# A nanobody against a CinA C-terminal domain protein

The binder, a nanobody (VHH), covers a surface formed by an exposed strand and neighbouring helices on a CinA C-terminal domain-containing protein from Pseudomonadota. Every structure and outcome here comes from computational prediction, and none has been measured in an experiment.

Target sequence: MQSVEQVVSFLEKYQLSLVTAESCTGGMMASLLAGVPGCGAVLDRGYVAYSPEAKQQCLGVDPGTIARYGLTSEEVAREMALGALDNSEANVALANTGLAEAEGEMDGLVCFACAMLMDGEPWVVSEHLRFDGERNQVREAAARHGLLQLPYYYERLRQAVAAKLPIEAAGG

Starting nanobody: QVQLQESGGGLVQPGGSLRLSCAASGDVDSIERVGWYRQSPGKQRELVATILSDGATAHVYSVKGRFTISRENAKNAWYLQMNSLKPEDTGVYYCHAVLSNMRESWGQGTQVTVSS

Predicted starting complex, target first:
């Protein structure tokens, strides 16, 4: 049984409409969902934005955030998710920005963010991981990880809203 | 339903090693992903390392080259090998599973303390 089919069922169950914002995964999060019959009920749209300029123009990422934290940062991923949410009909956004192949410590680093509208307000959570393997193995694993994390992100955001507590980002 | 039980925590000096174990019981064939989370004093739980059902692994930047997650299918067990431990690695470590039905399961946690 494919776990991607279960992600679609999860989104339907909670009446979530998803927008994706992807860098190194190249649209693979959206593509995995699109492979499931009936995904049109839960997938609103997807953005693929590699360049700093694309992130700024398509998703409203602040150039100051890129300058301060770098392209592969939770701070940029959070702005990608918030921008995707703001520029779509979706009520949940899932973003990543990463380096599927790089020299040294940045090799395989992917930052994720999930943003949701809850009670009319945007809430966001983020994390980062360094994936092992060759470039395309990293891209595939990152895409699946982001999708599989949706129940965890959803519950963290629901708990934060219920308790009225801020959710820490990796930079904060 | 999946139940997770962690073990292997303890007190260790900086530079030392520990191996955490997570044993799963119940509907273990439904596990799609296992992750290790840690909760440092005064902070929220954070993902440290993860392994997907196809064997793909990932970890947070702060544990680069020091932590290794692995799986032993015959025992329905997952491990976190922690080398070159630092005081900032101190916290409660939790095993976490995401199932094929998108439900989650958490272990009770095991304490890791790194101090001289």
């Amino acid at each position: 049984m494919q776990s991607v089919e279960q992600v679609v069922s999860f989104l339907e169950k909670y009446q979530l409409s998803l927008v994706t914002a992807e860098s190194c995964t190249g649209g693979m999060m959206a593509s995995l969902l699109a492979g499931v019959p009936g995904c049109g009920a839960v997938l609103d749209r997807g953005y693929v934005a590699y360049s700093p300029e694309a992130k700024q123009q398509c998703l409203g990422v602040d150039p100051g955030t890129i300058a301060r934290y770098g392209l592969t940062s939770e701070e940029v991923a959070r702005e990608m998710a918030l921008g995707a949410l703001d520029n779509s009909e979706a009520n949940v956004a899932l973003a990543n920005t990463g380096l599927a192949e790089a020299e040294g410590e940045m090799d395989g680093l992917v930052c994720f963010a999930c943003a949701m509208l809850m009670d009319g307000e945007p809430w966001v959570v983020s994390e980062h991981l360094r994936f092992d393997g060759e470039r395309n193995q990293v891209r595939e694993a990152a895409a699946r990880h982001g999708l599989l994390q949706l129940p965890y992100y959803y519950e963290r955001l629901r708990q934060a809203v219920a308790a009225k507590l801020p959710i820490e980002a990796a930079g904060g | 339903q999946v139940q997770l039980q962690e073990s292997g925590g303890g007190l260790v000096q900086p530079g030392g090693s520990l191996r955490l174990s997570c044993a799963a019981s119940g509907d273990v064939d439904s596990i799609e992903r296992v992750g290790w989370y840690r909760q440092s004093p005064g902070k929220q739980r954070e993902l440290v390392a993860t392994i997907l059902s196809d064997g793909a692994t990932a970890h947070v930047y702060s544990v680069k080259g020091r932590f290794t997650i692995s799986r032993e299918n015959a025992k329905n067990a997952w491990y976190l090998q922690m080398n070159s431990l630092k005081p900032e690695d101190t916290g409660v470590y939790y095993c976490h599973a995401v199932l094929s039905n998108m439900r989650e399961s958490w272990g009770q946690g095991t304490q890791v303390t790194v101090s001289s």

Numbering is sequential along each chain and follows no antibody scheme. At the start, the binder's CDR2 runs along the target's Leu129 to Asp132 and reaches Arg144 on a nearby helix. Binder Met102, in CDR3, rests among target Gln6, Val7, Phe10, Leu148 and Pro151, while the framework meets target Gln149 and Tyr152. Each variant is made from, and compared with, the template: the best design so far.

## 1. E32N

The CDR1 edit E32N is predicted to be helpful. Binder Glu32 lies against target Ser3, whereas the shorter, neutral Asn32 only grazes Gln2 and Gln149.

The pose shifts. Binder Arg33 gains a salt bridge to target Glu127, Leu52 meets target His145, and Tyr61 trades its hydrogen bond to target Glu105 for contact with Gly104. Binder Tyr37 and Leu47 lose their packing on target Tyr152 and Leu129, respectively. Since Asn32 touches so little, the gain probably comes from this rearrangement. The variant becomes the template.

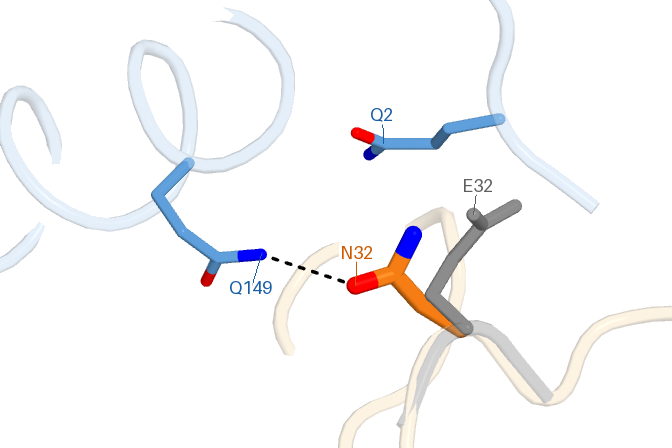
E32N near target Gln2 and Gln149, with the old binder laid onto the new pose, the old side chain gray, the new one orange and target residues blue. These views use one predicted model apiece and draw its polar contacts as dashes; only those that persist from model to model count as bonds in the text.

## 2. R33M

R33M, also in CDR1, is predicted to be very damaging. In this template, binder Arg33 pairs with target Glu127, a salt bridge that uncharged methionine cannot make. The variant has no reliable placement on the target, which suggests that this pose depends on the charge pair. The template keeps Arg33.

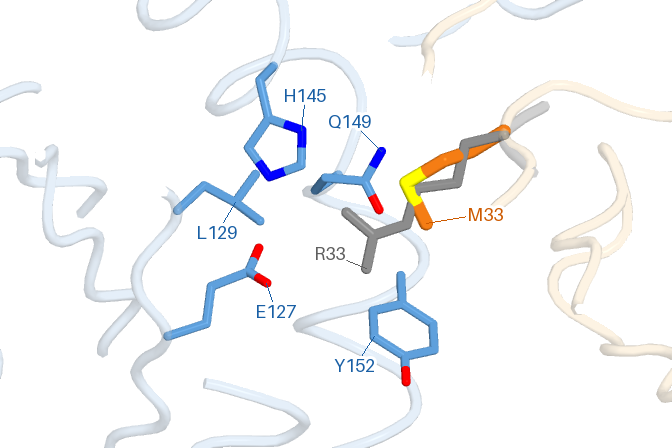
R33M laid onto the earlier pose, with target Glu127, Leu129, His145, Gln149 and Tyr152.

## 3. T57S

With T57S in CDR2, the design underperforms in silico. Binder Thr57 holds target Asp132 through a backbone-to-backbone hydrogen bond and further hydrogen bonding. Serine keeps the hydroxyl, yet no dependable pose emerges. Threonine's branched side chain favors an extended backbone and may help align this segment with the target. Thr57 stays.

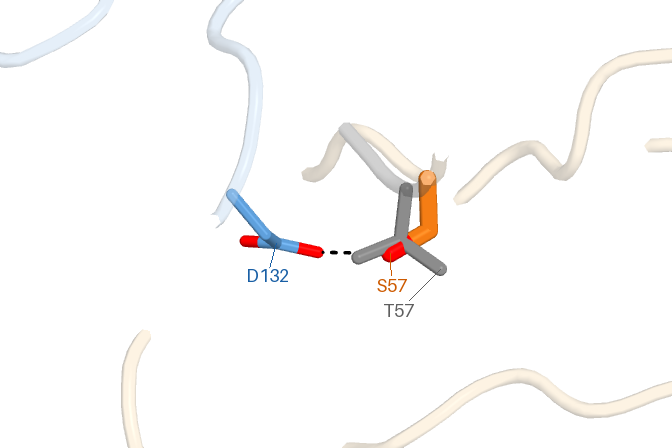
T57S beside target Asp132.

## 4. L52F

The CDR2 edit L52F is predicted to be strongly harmful. Binder Leu52 sits against target His145, and with phenylalanine the complex cannot be modelled with confidence. Both residues are hydrophobic, so the size or shape of the rigid ring is the likelier problem. The edit is dropped.

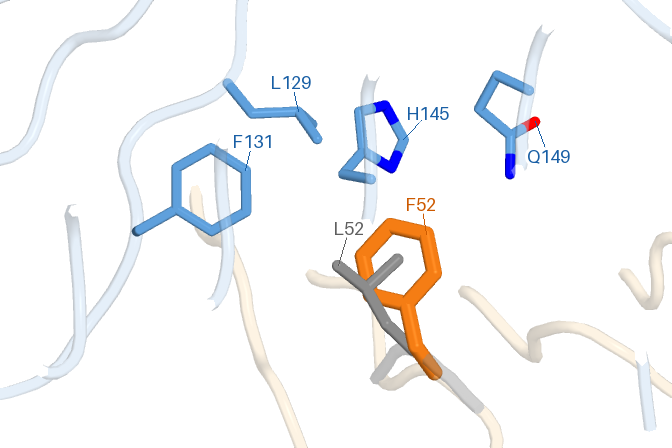
L52F laid onto the earlier pose, with target Leu129, Phe131, His145 and Gln149.

## 5. L52F and S100D

Combining L52F with S100D in CDR3 underperforms badly in silico. Binder Ser100 has no consistent target contact, and an aspartate there does not restore a reliable pose. Replacing Leu52, which rests on target His145, already does comparable damage alone, so the effect of Asp100 is unknown. Neither edit is kept.

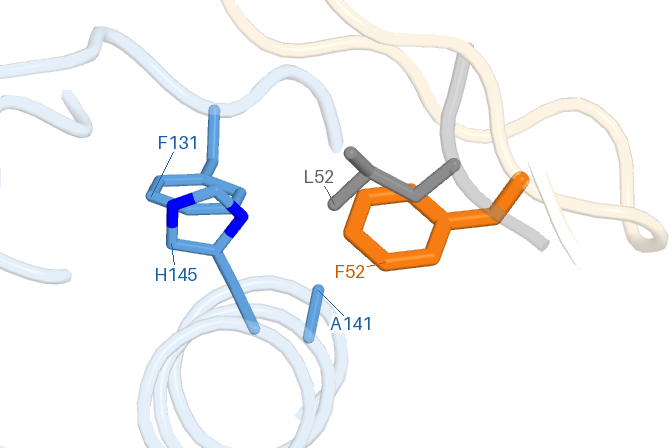
L52F in the double variant, with target Phe131, Ala141 and His145.

## 6. A58V and H59M

Together, the CDR2 edits A58V and H59M are predicted to be severely damaging. Binder Ala58 fits against target Leu129 and Phe131. His59 hydrogen-bonds to the backbone of target Arg130, and both touches and hydrogen-bonds to Asp132.

The variant's placement is uncertain. Valine may crowd the strand, and methionine lacks histidine's polar ring, but the two effects cannot be separated. The template is unchanged.

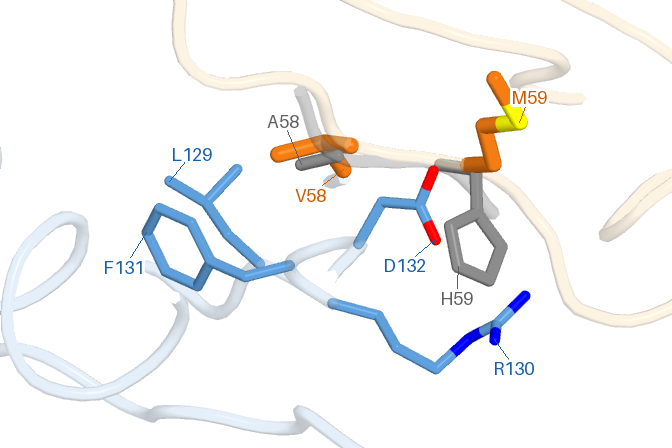
A58V and H59M along target Leu129, Arg130, Phe131 and Asp132.

## 7. T50W

T50W, in CDR2, is predicted to be very harmful. Binder Thr50 only brushes target Leu129, and tryptophan leaves no trustworthy pose. A light contact need not mean spare room, and the indole is probably too large for the gap. Thr50 remains.

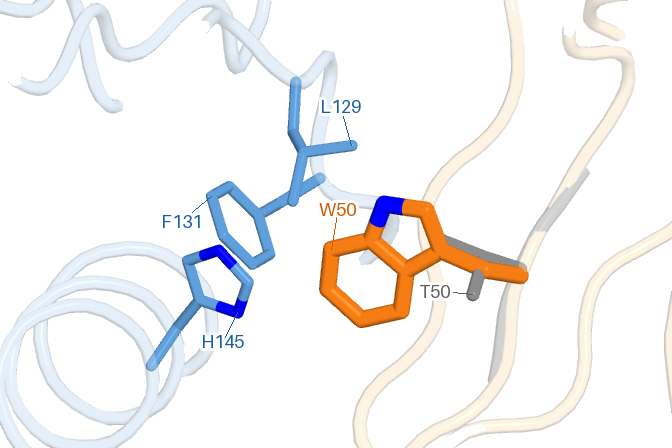
T50W laid onto the earlier pose, with target Leu129, Phe131 and His145.

## 8. N32E and E104M

The variant carrying N32E in CDR1 and E104M in CDR3 outperforms the template in silico. Where binder Asn32 grazes target Gln2 and Gln149, the restored Glu32 lies against Ser3 and Leu148 and forms a salt bridge with Arg144. Binder Met104 exchanges the glutamate's hydrogen bond to target Tyr152 for packing across Pro151, Tyr152 and Glu155.

The pose shifts again. Binder Tyr37 regains target Gln149 and Tyr152, and Gln44 hydrogen-bonds to target Arg156. Binder Arg33 loses its salt bridge to target Glu127, Leu52 leaves His145, and His59 loses its hydrogen bond to Asp132.

The two edits are not separated in this comparison. However, the result differs from the starting design only by E104M, so that edit is favorable relative to the start. Methionine plausibly suits the proline and tyrosine rings and avoids placing a negative charge near target Glu155. Both edits enter the template.

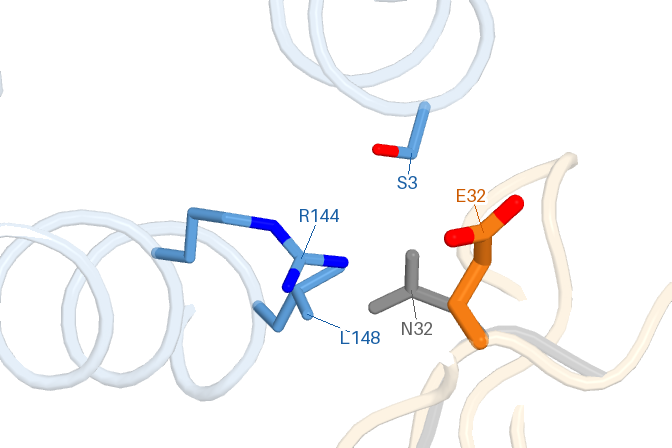
N32E with target Ser3, Arg144 and Leu148, the old binder laid onto the new pose.

## 9. L52K

L52K in CDR2 is predicted to be highly damaging. Binder Leu52 now leans on target Arg144, so lysine would bring a positive charge up to another while giving up branched hydrophobic packing. This may be why no convincing pose is found. The template retains Leu52.

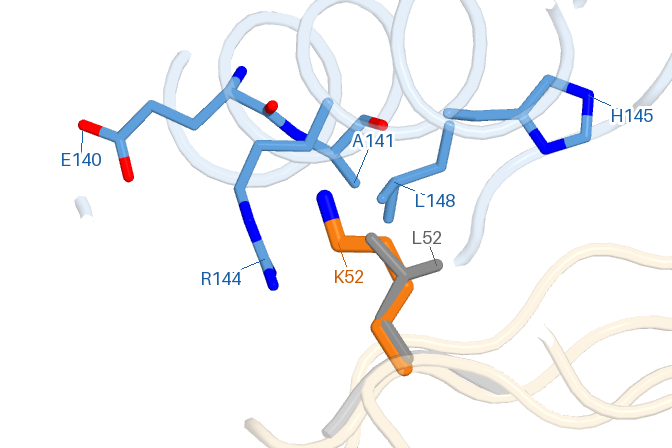
L52K laid onto the earlier pose, with target Glu140, Ala141, Arg144, His145 and Leu148.

## 10. R33M

On the current template, R33M is predicted to be highly advantageous. Binder Arg33 here touches and hydrogen-bonds to target Gln149. Met33 instead packs along the helix against His145, Leu148 and Gln149. Binder Thr50 also settles onto target Leu129, while the hydrogen bonds from Gln44 to target Arg156 and from the Arg45 backbone to target Tyr152 disappear.

The same edit is very damaging in variant 2, where the arginine has a salt bridge to lose. Without that partner, a flexible nonpolar side chain seems to fit better. Met33 is carried forward.

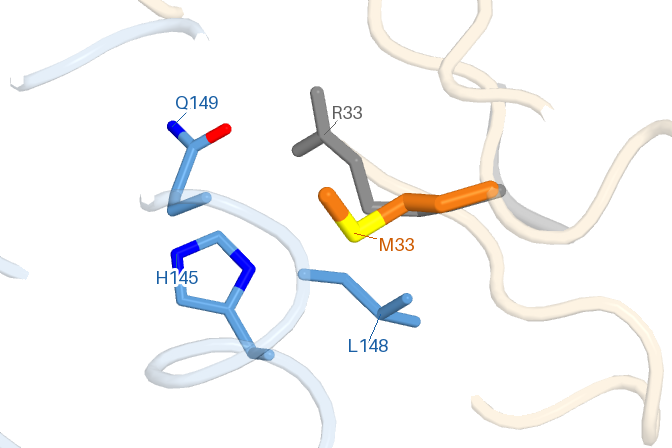
R33M against target His145, Leu148 and Gln149.

## 11. L52F

Applied to the Met33 template, L52F underperforms by a wide margin in silico. Binder Leu52 rests on target Ala141 and Arg144, while Phe52 spreads over Phe131, Arg144, His145 and Leu148. Binder Glu32 loses its salt bridge to target Arg144, and Thr50 loses its packing on Leu129.

Broader contact does not mean a better fit. As in the earlier pose, the ring may be too bulky to sit here without disturbing its neighbours. Leu52 stays.

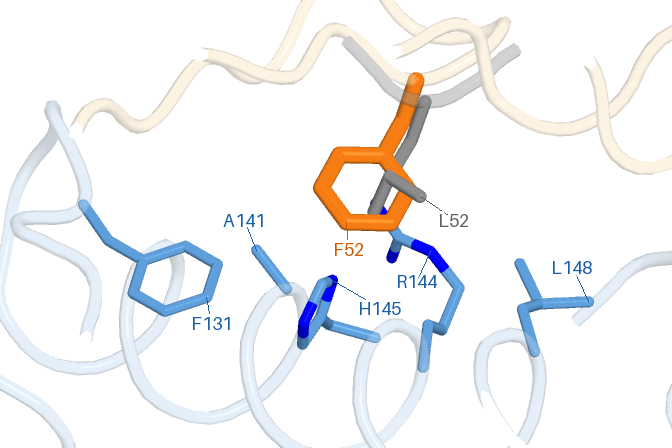
L52F among target Phe131, Ala141, Arg144, His145 and Leu148.

## 12. S53N

The CDR2 edit S53N is predicted to be harmless. Binder Ser53 and Asn53 each hydrogen-bond to target Arg144, so the amide appears to stand in for the hydroxyl. Binder Lys64 no longer lies close to the like-charged target Arg130, but there is no net gain, and the template keeps serine.

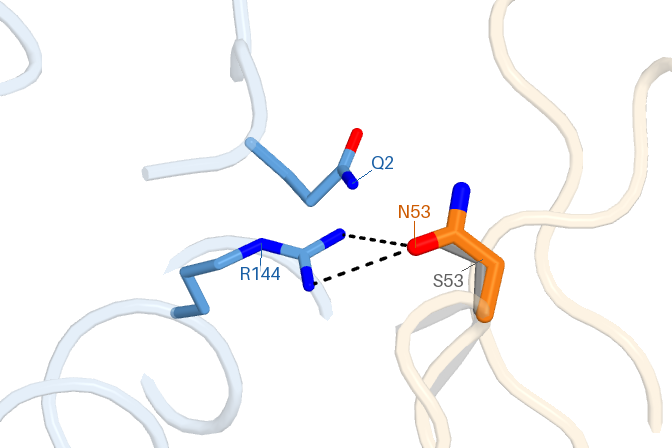
S53N with target Gln2 and Arg144.

## 13. A58G

A58G, in CDR2, is predicted to be tolerated. Without the methyl group that binder Ala58 sets against target Leu129 and Phe131, Gly58 only skims these residues and Arg130. That small hydrophobic contact seems dispensable, but removing it brings no benefit, so Ala58 remains.

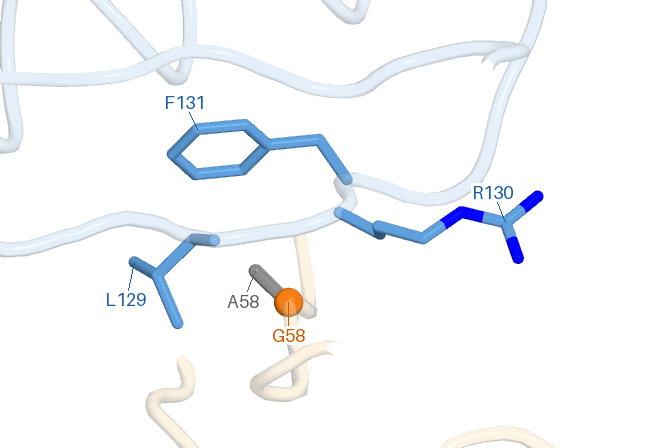
A58G beside target Leu129, Arg130 and Phe131.

## 14. S53W

S53W performs on a par with the template in silico. Binder Trp53 replaces the serine's hydrogen bond to target Arg144 with packing on Arg144 and Met1. The salt bridge from binder Glu32 to target Arg144 and the packing of Thr50 on Leu129 are lost, as is the close approach of binder Arg103 to the like-charged target Lys13.

Gains and losses may cancel, and position 53 appears to have room for varied side chains. The edit is not adopted.

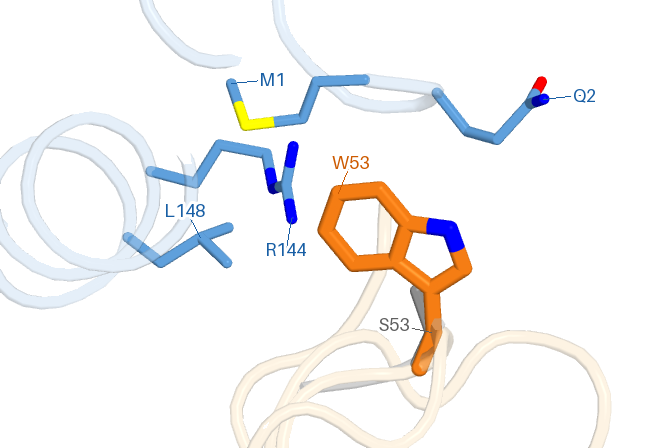
S53W with target Met1, Gln2, Arg144 and Leu148.

## 15. N101L

The CDR3 edit N101L is predicted to be strongly harmful. Binder Asn101 and Leu101 both make only glancing contact with target Gln6. Binder Glu32 loses its salt bridge to target Arg144 and Arg103 moves away from Lys13, but both also happen in variant 14 at no cost.

The contacts therefore do not explain the result. Asparagine may support a loop shape that leucine cannot, and it stays in the template.

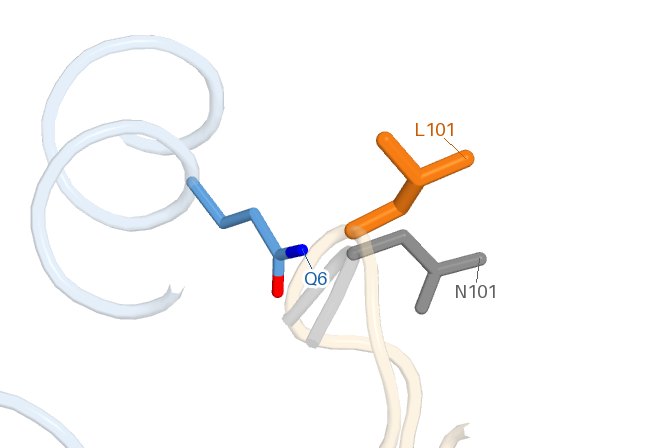
N101L near target Gln6.

## 16. M102L

M102L, also in CDR3, is predicted to be tolerated. Binder Leu102 keeps the methionine's packing on target Gln6, Val7, Phe10 and Pro151 but does not reach Leu148. Binder Arg103 again moves away from target Lys13. Either hydrophobic side chain seems able to occupy this patch, and the template keeps Met102.

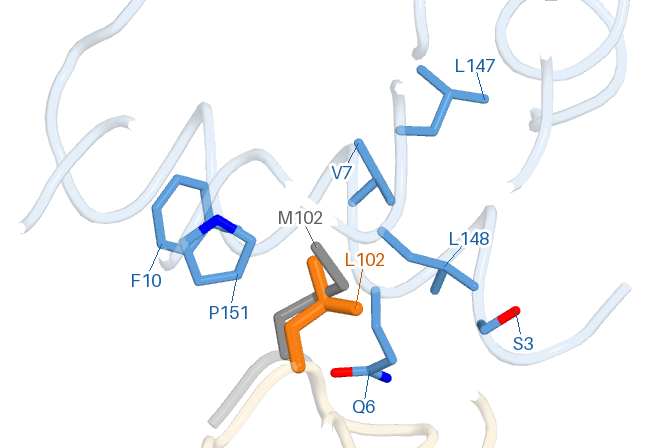
M102L among target Ser3, Gln6, Val7, Phe10, Leu147, Leu148 and Pro151.

## The best design

The best design is variant 10, which differs from the start by R33M and E104M. It far outperforms the starting nanobody in silico, and its interface is predicted with confidence.

Final sequence: QVQLQESGGGLVQPGGSLRLSCAASGDVDSIEMVGWYRQSPGKQRELVATILSDGATAHVYSVKGRFTISRENAKNAWYLQMNSLKPEDTGVYYCHAVLSNMRMSWGQGTQVTVSS

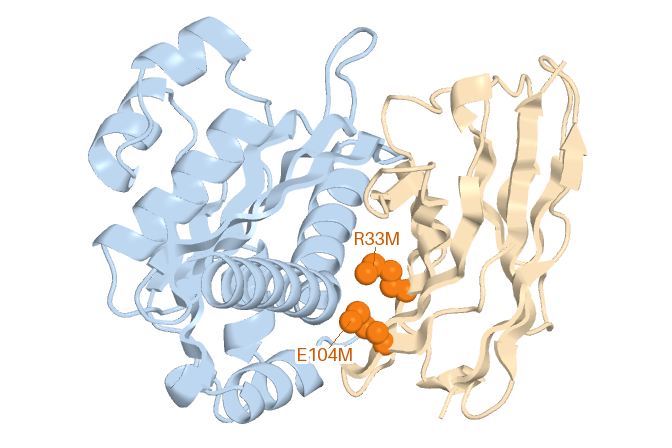
The final complex, with the target pale blue, the binder pale orange and the side chains that differ from the start as orange spheres.

## What this target wants from a binder

The predictions favor flexible hydrophobic side chains on the target's helices. Binder Met33 covers target His145, Leu148 and Gln149, and Met104 covers Pro151, Tyr152 and Glu155. Methionine or leucine at binder position 102 fills the patch around target Val7 and Phe10. Framework residues Tyr37 and Trp106 add packing on target Tyr152.

Along the target's strand, the predictions favor keeping the backbone pairing of binder Thr57 with Asp132 and His59 with Arg130, with alanine or glycine at 58 and threonine at 50. Target Arg144 is met by the acidic binder residues Glu32 and Asp54 and by Leu52, while position 53 accepts serine, asparagine or tryptophan.

The modelled results argue against tryptophan at binder position 50, phenylalanine or lysine at 52, serine at 57, the A58V and H59M pair, and leucine at 101. Preferences also depend on the pose: methionine at 33 is favored in the final arrangement, but not when it replaces an arginine paired with target Glu127.